The target was the KH type-2 domain of the chloroplastic GTPase ERA1 from Zea mays.

Target sequence (residues cited without a prefix): YRQEIPYSCQVNVVSYKSRPAAKDFIQVEILVEKESQRGIILGKDGKSIKMLATASRLDIEDFLQKKVYLEVEVKVKE

Starting antibody Fv (heavy chain H: and light chain L:, each numbered sequentially): VH: QVQLVQSGAEVKKPGASVKVSCKGSGYTFTIFDMHWVRQAPGQRLEWIGEINSKDGTTRYNQKFKGRVTLTVDISASTAYMELSSLRSEDTAVYYCARELDPETNSEIWGQGTLVTVSS VL: DVVMTQSPLSLPVTPGEPASISCRSSQSLINRERENELNWYLQKPGQSPQLLIYGGSNRASGVPDRFSGSGSGTDFTLKISRVEAEDVGVYYCMQDFKTPHTFGQGTKVEIK

All structures and effects on binding described here were predicted by computation, and none was measured experimentally.

## Mutant 1: L:Tyr54Ala

The framework substitution L:Tyr54Ala left the modelled interaction essentially unchanged, and the starting design remained the reference, the best design so far. The tyrosine had rested against Ala21 in a target loop, which alanine scarcely reached. L:Glu35 lost its hydrogen bond to the Ala21 backbone, while H:Leu100 gained packing against that residue, perhaps compensating for the missing ring.

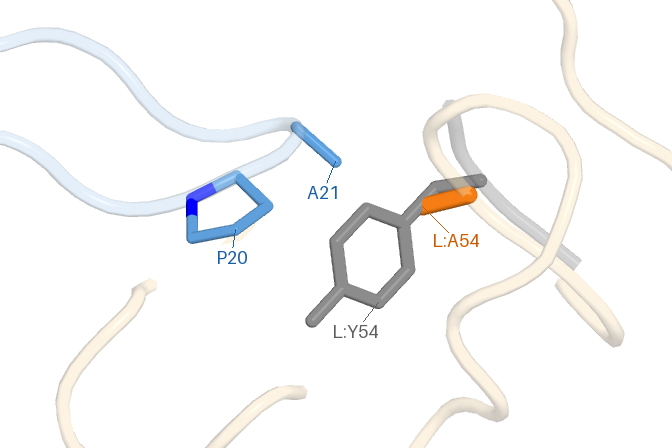
L:Tyr54Ala beside Pro20 and Ala21, with the old side chain in gray, the new one in orange and target residues in blue. The close-ups each come from a single predicted structure, whose polar contacts are dashed; only those that persist from model to model count as bonds in the text.

## Mutant 2: L:Glu37Met

With L:Glu37Met in CDR-L1, the modelled interface improved greatly, and this mutant became the reference. The glutamate had only grazed Gln65 and Lys66, whereas methionine packed against Ala21. Elsewhere, H:Asn52 came to lie against Arg57. A carboxylate without a good partner is costly to shield from water, so its removal may have mattered as much as the new nonpolar contact.

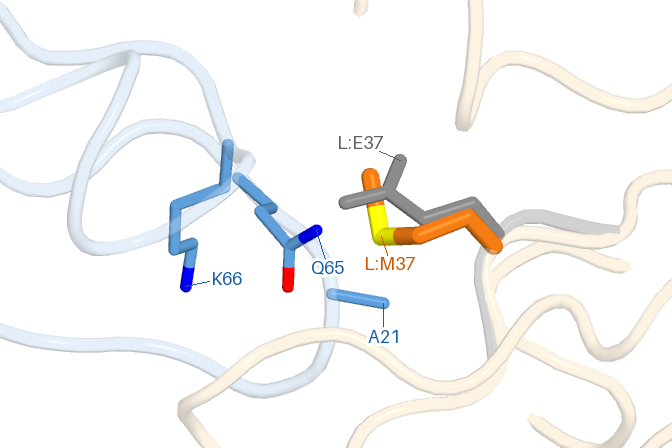
L:Glu37Met with target residues Ala21, Gln65 and Lys66.

## Mutant 3: H:Asn52Thr and L:Tyr54Asn

Combining H:Asn52Thr in CDR-H2 with L:Tyr54Asn in the framework was neither favored nor disfavored by the calculation, and the pair was not retained. Threonine packed against Arg57 as asparagine had, and L:Asn54 replaced the tyrosine's marginal contacts with a hydrogen bond to the Ala21 backbone. Small gains and losses elsewhere may have cancelled out.

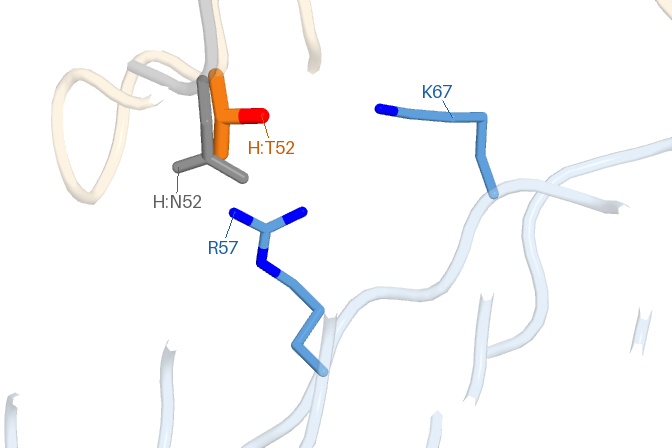
H:Asn52Thr with target residues Arg57 and Lys67.

## Mutant 4: H:Asn52Glu and L:Arg32Ile

H:Asn52Glu, together with L:Arg32Ile in CDR-L1, was predicted to destabilize the complex severely, so the reference stood. There, H:Asn52 lay against Arg57, and L:Arg32 engaged Phe63, Leu64 and Gln65 through packing and hydrogen bonds. The mutant could not be placed reliably on the target, which left its contacts unknown and the responsibility of each substitution unresolved.

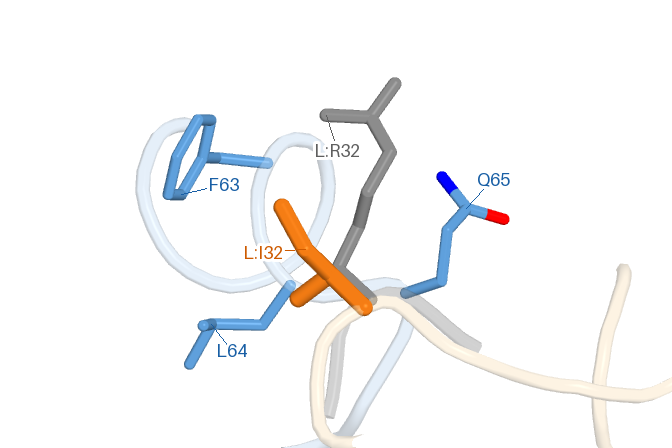
L:Arg32Ile with target residues Phe63, Leu64 and Gln65.

## Mutant 5: L:Arg32Gln

L:Arg32Gln was about equal to the reference by the score and was not adopted. Glutamine preserved the packing from Phe63 to Gln65 and the hydrogen bonds made by its own backbone, while exchanging a bond to the Phe63 backbone for one to Gln65. The positive charge therefore appeared dispensable. L:Met37 also lost its packing on Ala21 without evident cost, suggesting that this contact alone did not explain the gain in mutant 2.

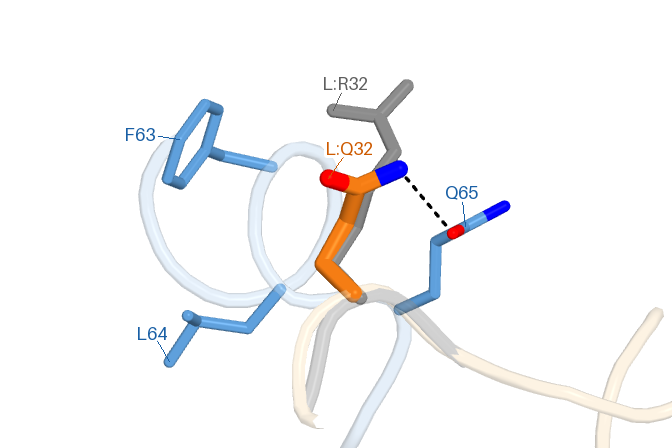
L:Arg32Gln with target residues Phe63, Leu64 and Gln65.

## Mutant 6: H:Asp33Trp

On introduction of H:Asp33Trp in CDR-H1, the modelled interaction became weaker, and aspartate was kept. It had formed salt bridges with both Lys23 and Lys67, whereas tryptophan merely packed against Lys67. A large neutral ring was apparently a poor replacement for a carboxylate shared between these lysines.

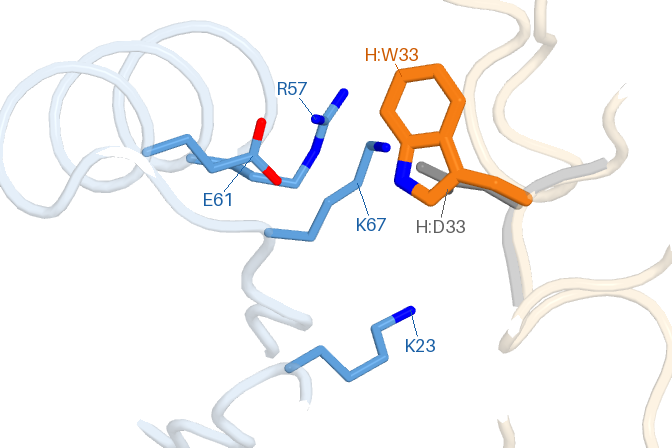
H:Asp33Trp with target residues Lys23, Arg57, Glu61 and Lys67.

## Mutant 7: H:Glu99Asp

H:Glu99Asp in CDR-H3 was disfavored by the calculation and was discarded. Aspartate maintained the salt bridge to Lys23 but lacked the glutamate's packing against it, and H:Asp33 lost its own bridge to the same lysine. Since the charge was conserved, the extra methylene group of glutamate probably helped to hold Lys23 within reach of both acids.

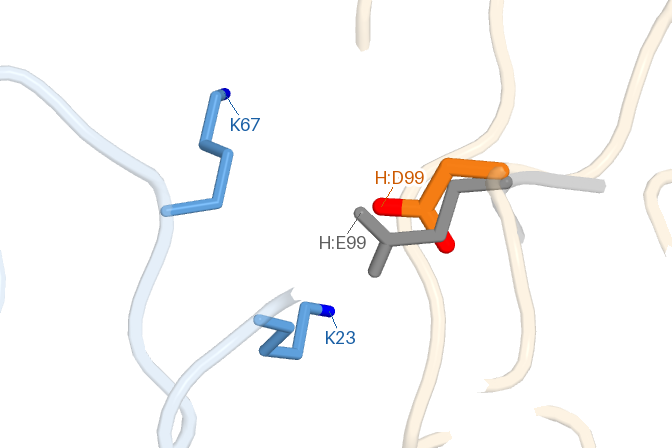
H:Glu99Asp with target residues Lys23 and Lys67.

## Mutant 8: H:Pro102Asp and L:Arg32Leu

When H:Pro102Asp in CDR-H3 was paired with L:Arg32Leu, the modelled interface deteriorated sharply, and neither was carried forward. Proline had packed against Arg19, Ala22 and Phe25. Aspartate formed a salt bridge with Arg19 but gave up Phe25, as did H:Ile31. On the light chain, leucine kept the backbone hydrogen bond with Leu64 but lost the bond to Phe63 and the contacts with Gln65. Either site, or both, could have caused the decline.

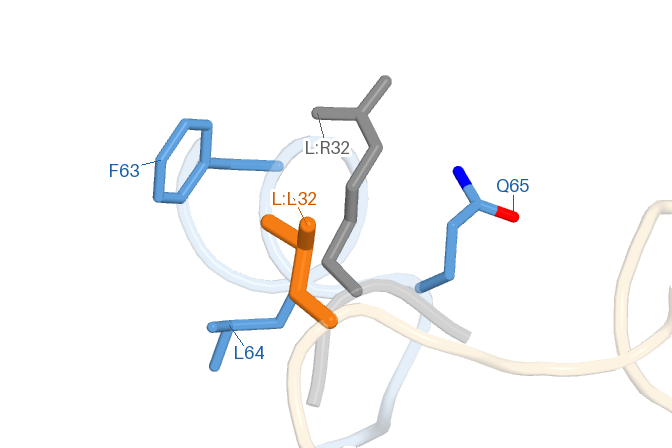
L:Arg32Leu with target residues Phe63, Leu64 and Gln65.

## Mutant 9: H:Glu99Asp and H:Leu100Ile

The CDR-H3 pair H:Glu99Asp and H:Leu100Ile proved inferior by the score, leaving the reference in place. Here the shorter acid lost the salt bridge and hardly reached Lys23, while isoleucine, like leucine, only brushed Ala22. The result resembled that of H:Glu99Asp alone, with no sign of rescue by the neighbouring substitution.

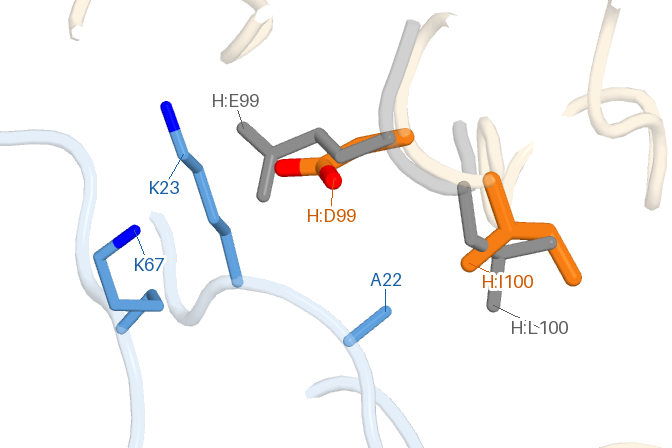
H:Glu99Asp and H:Leu100Ile with target residues Ala22, Lys23 and Lys67.

## Mutant 10: H:Gly56Arg and L:Asn58Tyr

H:Gly56Arg in CDR-H2 and L:Asn58Tyr in CDR-L2 were together predicted to stabilize the complex slightly, and both entered the reference. Tyrosine packed against Pro20, which asparagine had only skimmed, while position H:56 made no persistent target contact before or after. H:Lys54 also gained a hydrogen bond to the Leu70 backbone. Aromatic rings pair well with proline, making the tyrosine a plausible contributor, although neither substitution was tested alone.

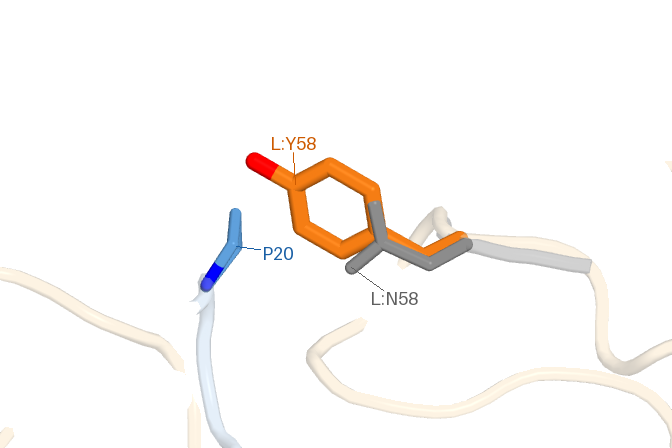
L:Asn58Tyr with target residue Pro20.

## Mutant 11: L:Glu33Leu

L:Glu33Leu in CDR-L1 made the modelled interaction slightly stronger and was carried into the reference. Glutamate had formed a hydrogen bond with Tyr16 and a salt bridge with Lys66, but it also sat near the negatively charged Asp24. Leucine gave up these polar interactions and retained the packing against Leu64 and Lys66. Relief of the repulsion, with a lower cost of burial, may have narrowly outweighed the lost bonds.

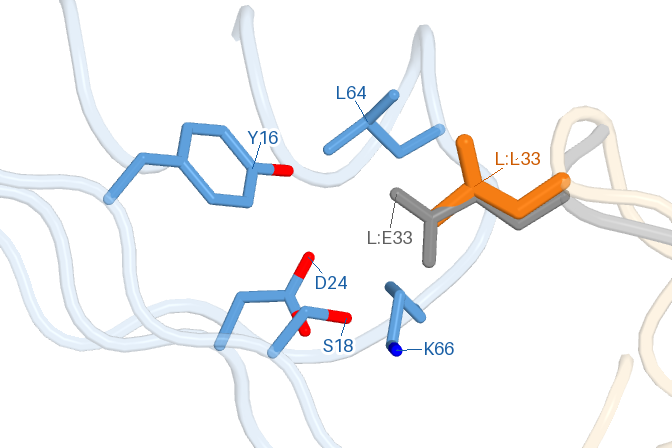
L:Glu33Leu with target residues Tyr16, Ser18, Asp24, Leu64 and Lys66.

## Mutant 12: H:Glu103Trp

The calculation was largely indifferent to H:Glu103Trp in CDR-H3, and the reference was unchanged. The glutamate's salt bridge with Arg19 gave way to packing of the indole ring against Lys17, Arg19 and Phe25. The broader contact seemed to be worth about as much as the ion pair.

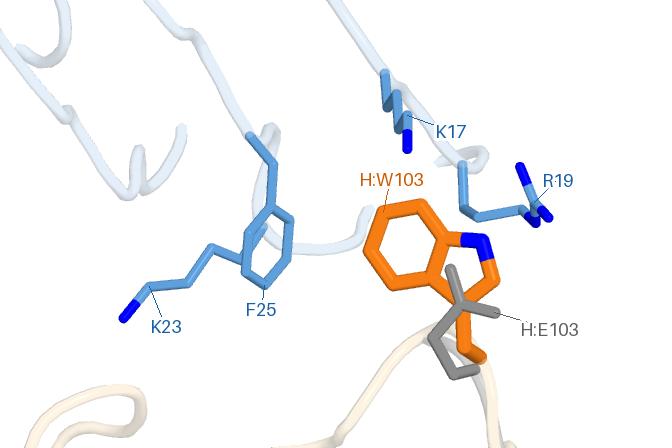
H:Glu103Trp with target residues Lys17, Arg19, Lys23 and Phe25.

## Mutant 13: L:Leu33Tyr

With L:Leu33Tyr, the modelled interface deteriorated, so leucine stayed. Tyrosine kept the packing against Leu64 and Lys66 and added hydrogen bonds to Tyr16 and Asp24, and L:Asn31 gained one to the Gln65 backbone. However, the main-chain hydrogen bond between L:Arg32 and Leu64 disappeared. The larger ring may have shifted the loop at a cost that the new bonds did not repay.

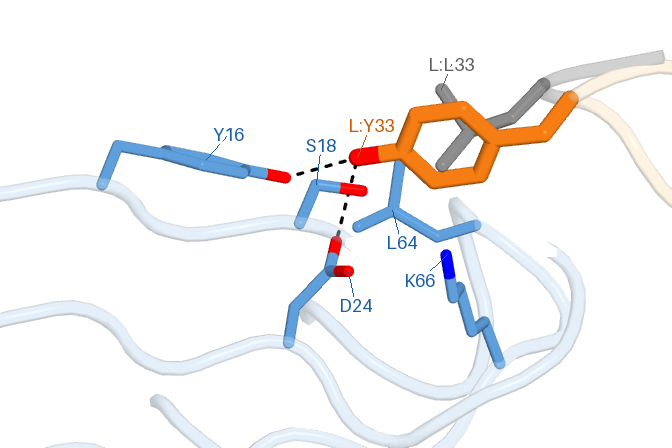
L:Leu33Tyr with target residues Tyr16, Ser18, Asp24, Leu64 and Lys66.

## Mutant 14: L:Asn31Leu and L:Gly55Met

L:Asn31Leu in CDR-L1, combined with L:Gly55Met in CDR-L2, was strongly disfavored by the calculation and was not kept. In the reference, the asparagine lay against Gln65 and the glycine made a glancing contact with Ala21. No dependable binding orientation emerged for the mutant, so contacts could not explain the result or attribute it to either substitution.

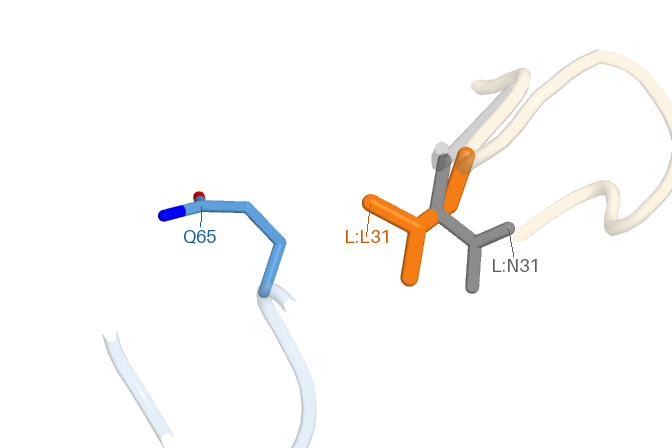
L:Asn31Leu with target residue Gln65, the previous binder superimposed on the new pose.

## The final design and the preferences of the target

The best design overall was mutant 11, which carried H:Gly56Arg, L:Glu33Leu, L:Glu37Met and L:Asn58Tyr. It was far superior to the starting design by the score, although its interface was predicted with only moderate confidence.

Final sequence: VH: QVQLVQSGAEVKKPGASVKVSCKGSGYTFTIFDMHWVRQAPGQRLEWIGEINSKDRTTRYNQKFKGRVTLTVDISASTAYMELSSLRSEDTAVYYCARELDPETNSEIWGQGTLVTVSS VL: DVVMTQSPLSLPVTPGEPASISCRSSQSLINRLRENMLNWYLQKPGQSPQLLIYGGSYRASGVPDRFSGSGSGTDFTLKISRVEAEDVGVYYCMQDFKTPHTFGQGTKVEIK

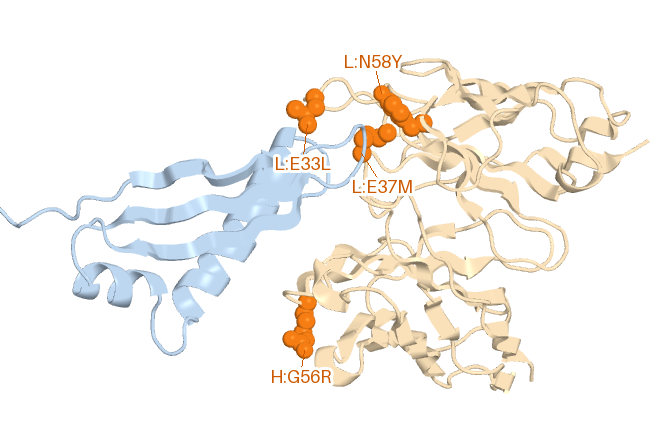
The final complex, with the target in pale blue, the binder in pale orange and side chains that differ from the start as orange spheres.

On the heavy chain, the predictions favored acids facing the target's lysines: H:Asp33 against Lys23 and Lys67, and a full-length glutamate at H:99 against Lys23. Further salt bridges, never varied, joined H:Glu50 to Lys67, H:Asp55 to Arg57 and H:Arg59 to Glu61. H:Ile31, H:Phe32 and H:Pro102 supplied nonpolar packing around Phe25, while H:103 accepted either glutamate or tryptophan.

On the light chain, the predictions favored nonpolar side chains in place of two acids, most clearly methionine at L:37 and more modestly leucine at L:33. Tyrosine at L:58 may have helped by covering Pro20. A long polar residue, arginine or glutamine, suited L:32 along the stretch from Phe63 to Gln65, whereas L:54 tolerated smaller side chains.

The calculations argued against tryptophan at H:33, a shorter acid at H:99 and tyrosine at L:33. The largest predicted losses came from double mutants that placed a branched hydrophobic residue at L:31 or L:32, although the accompanying substitutions may have been responsible.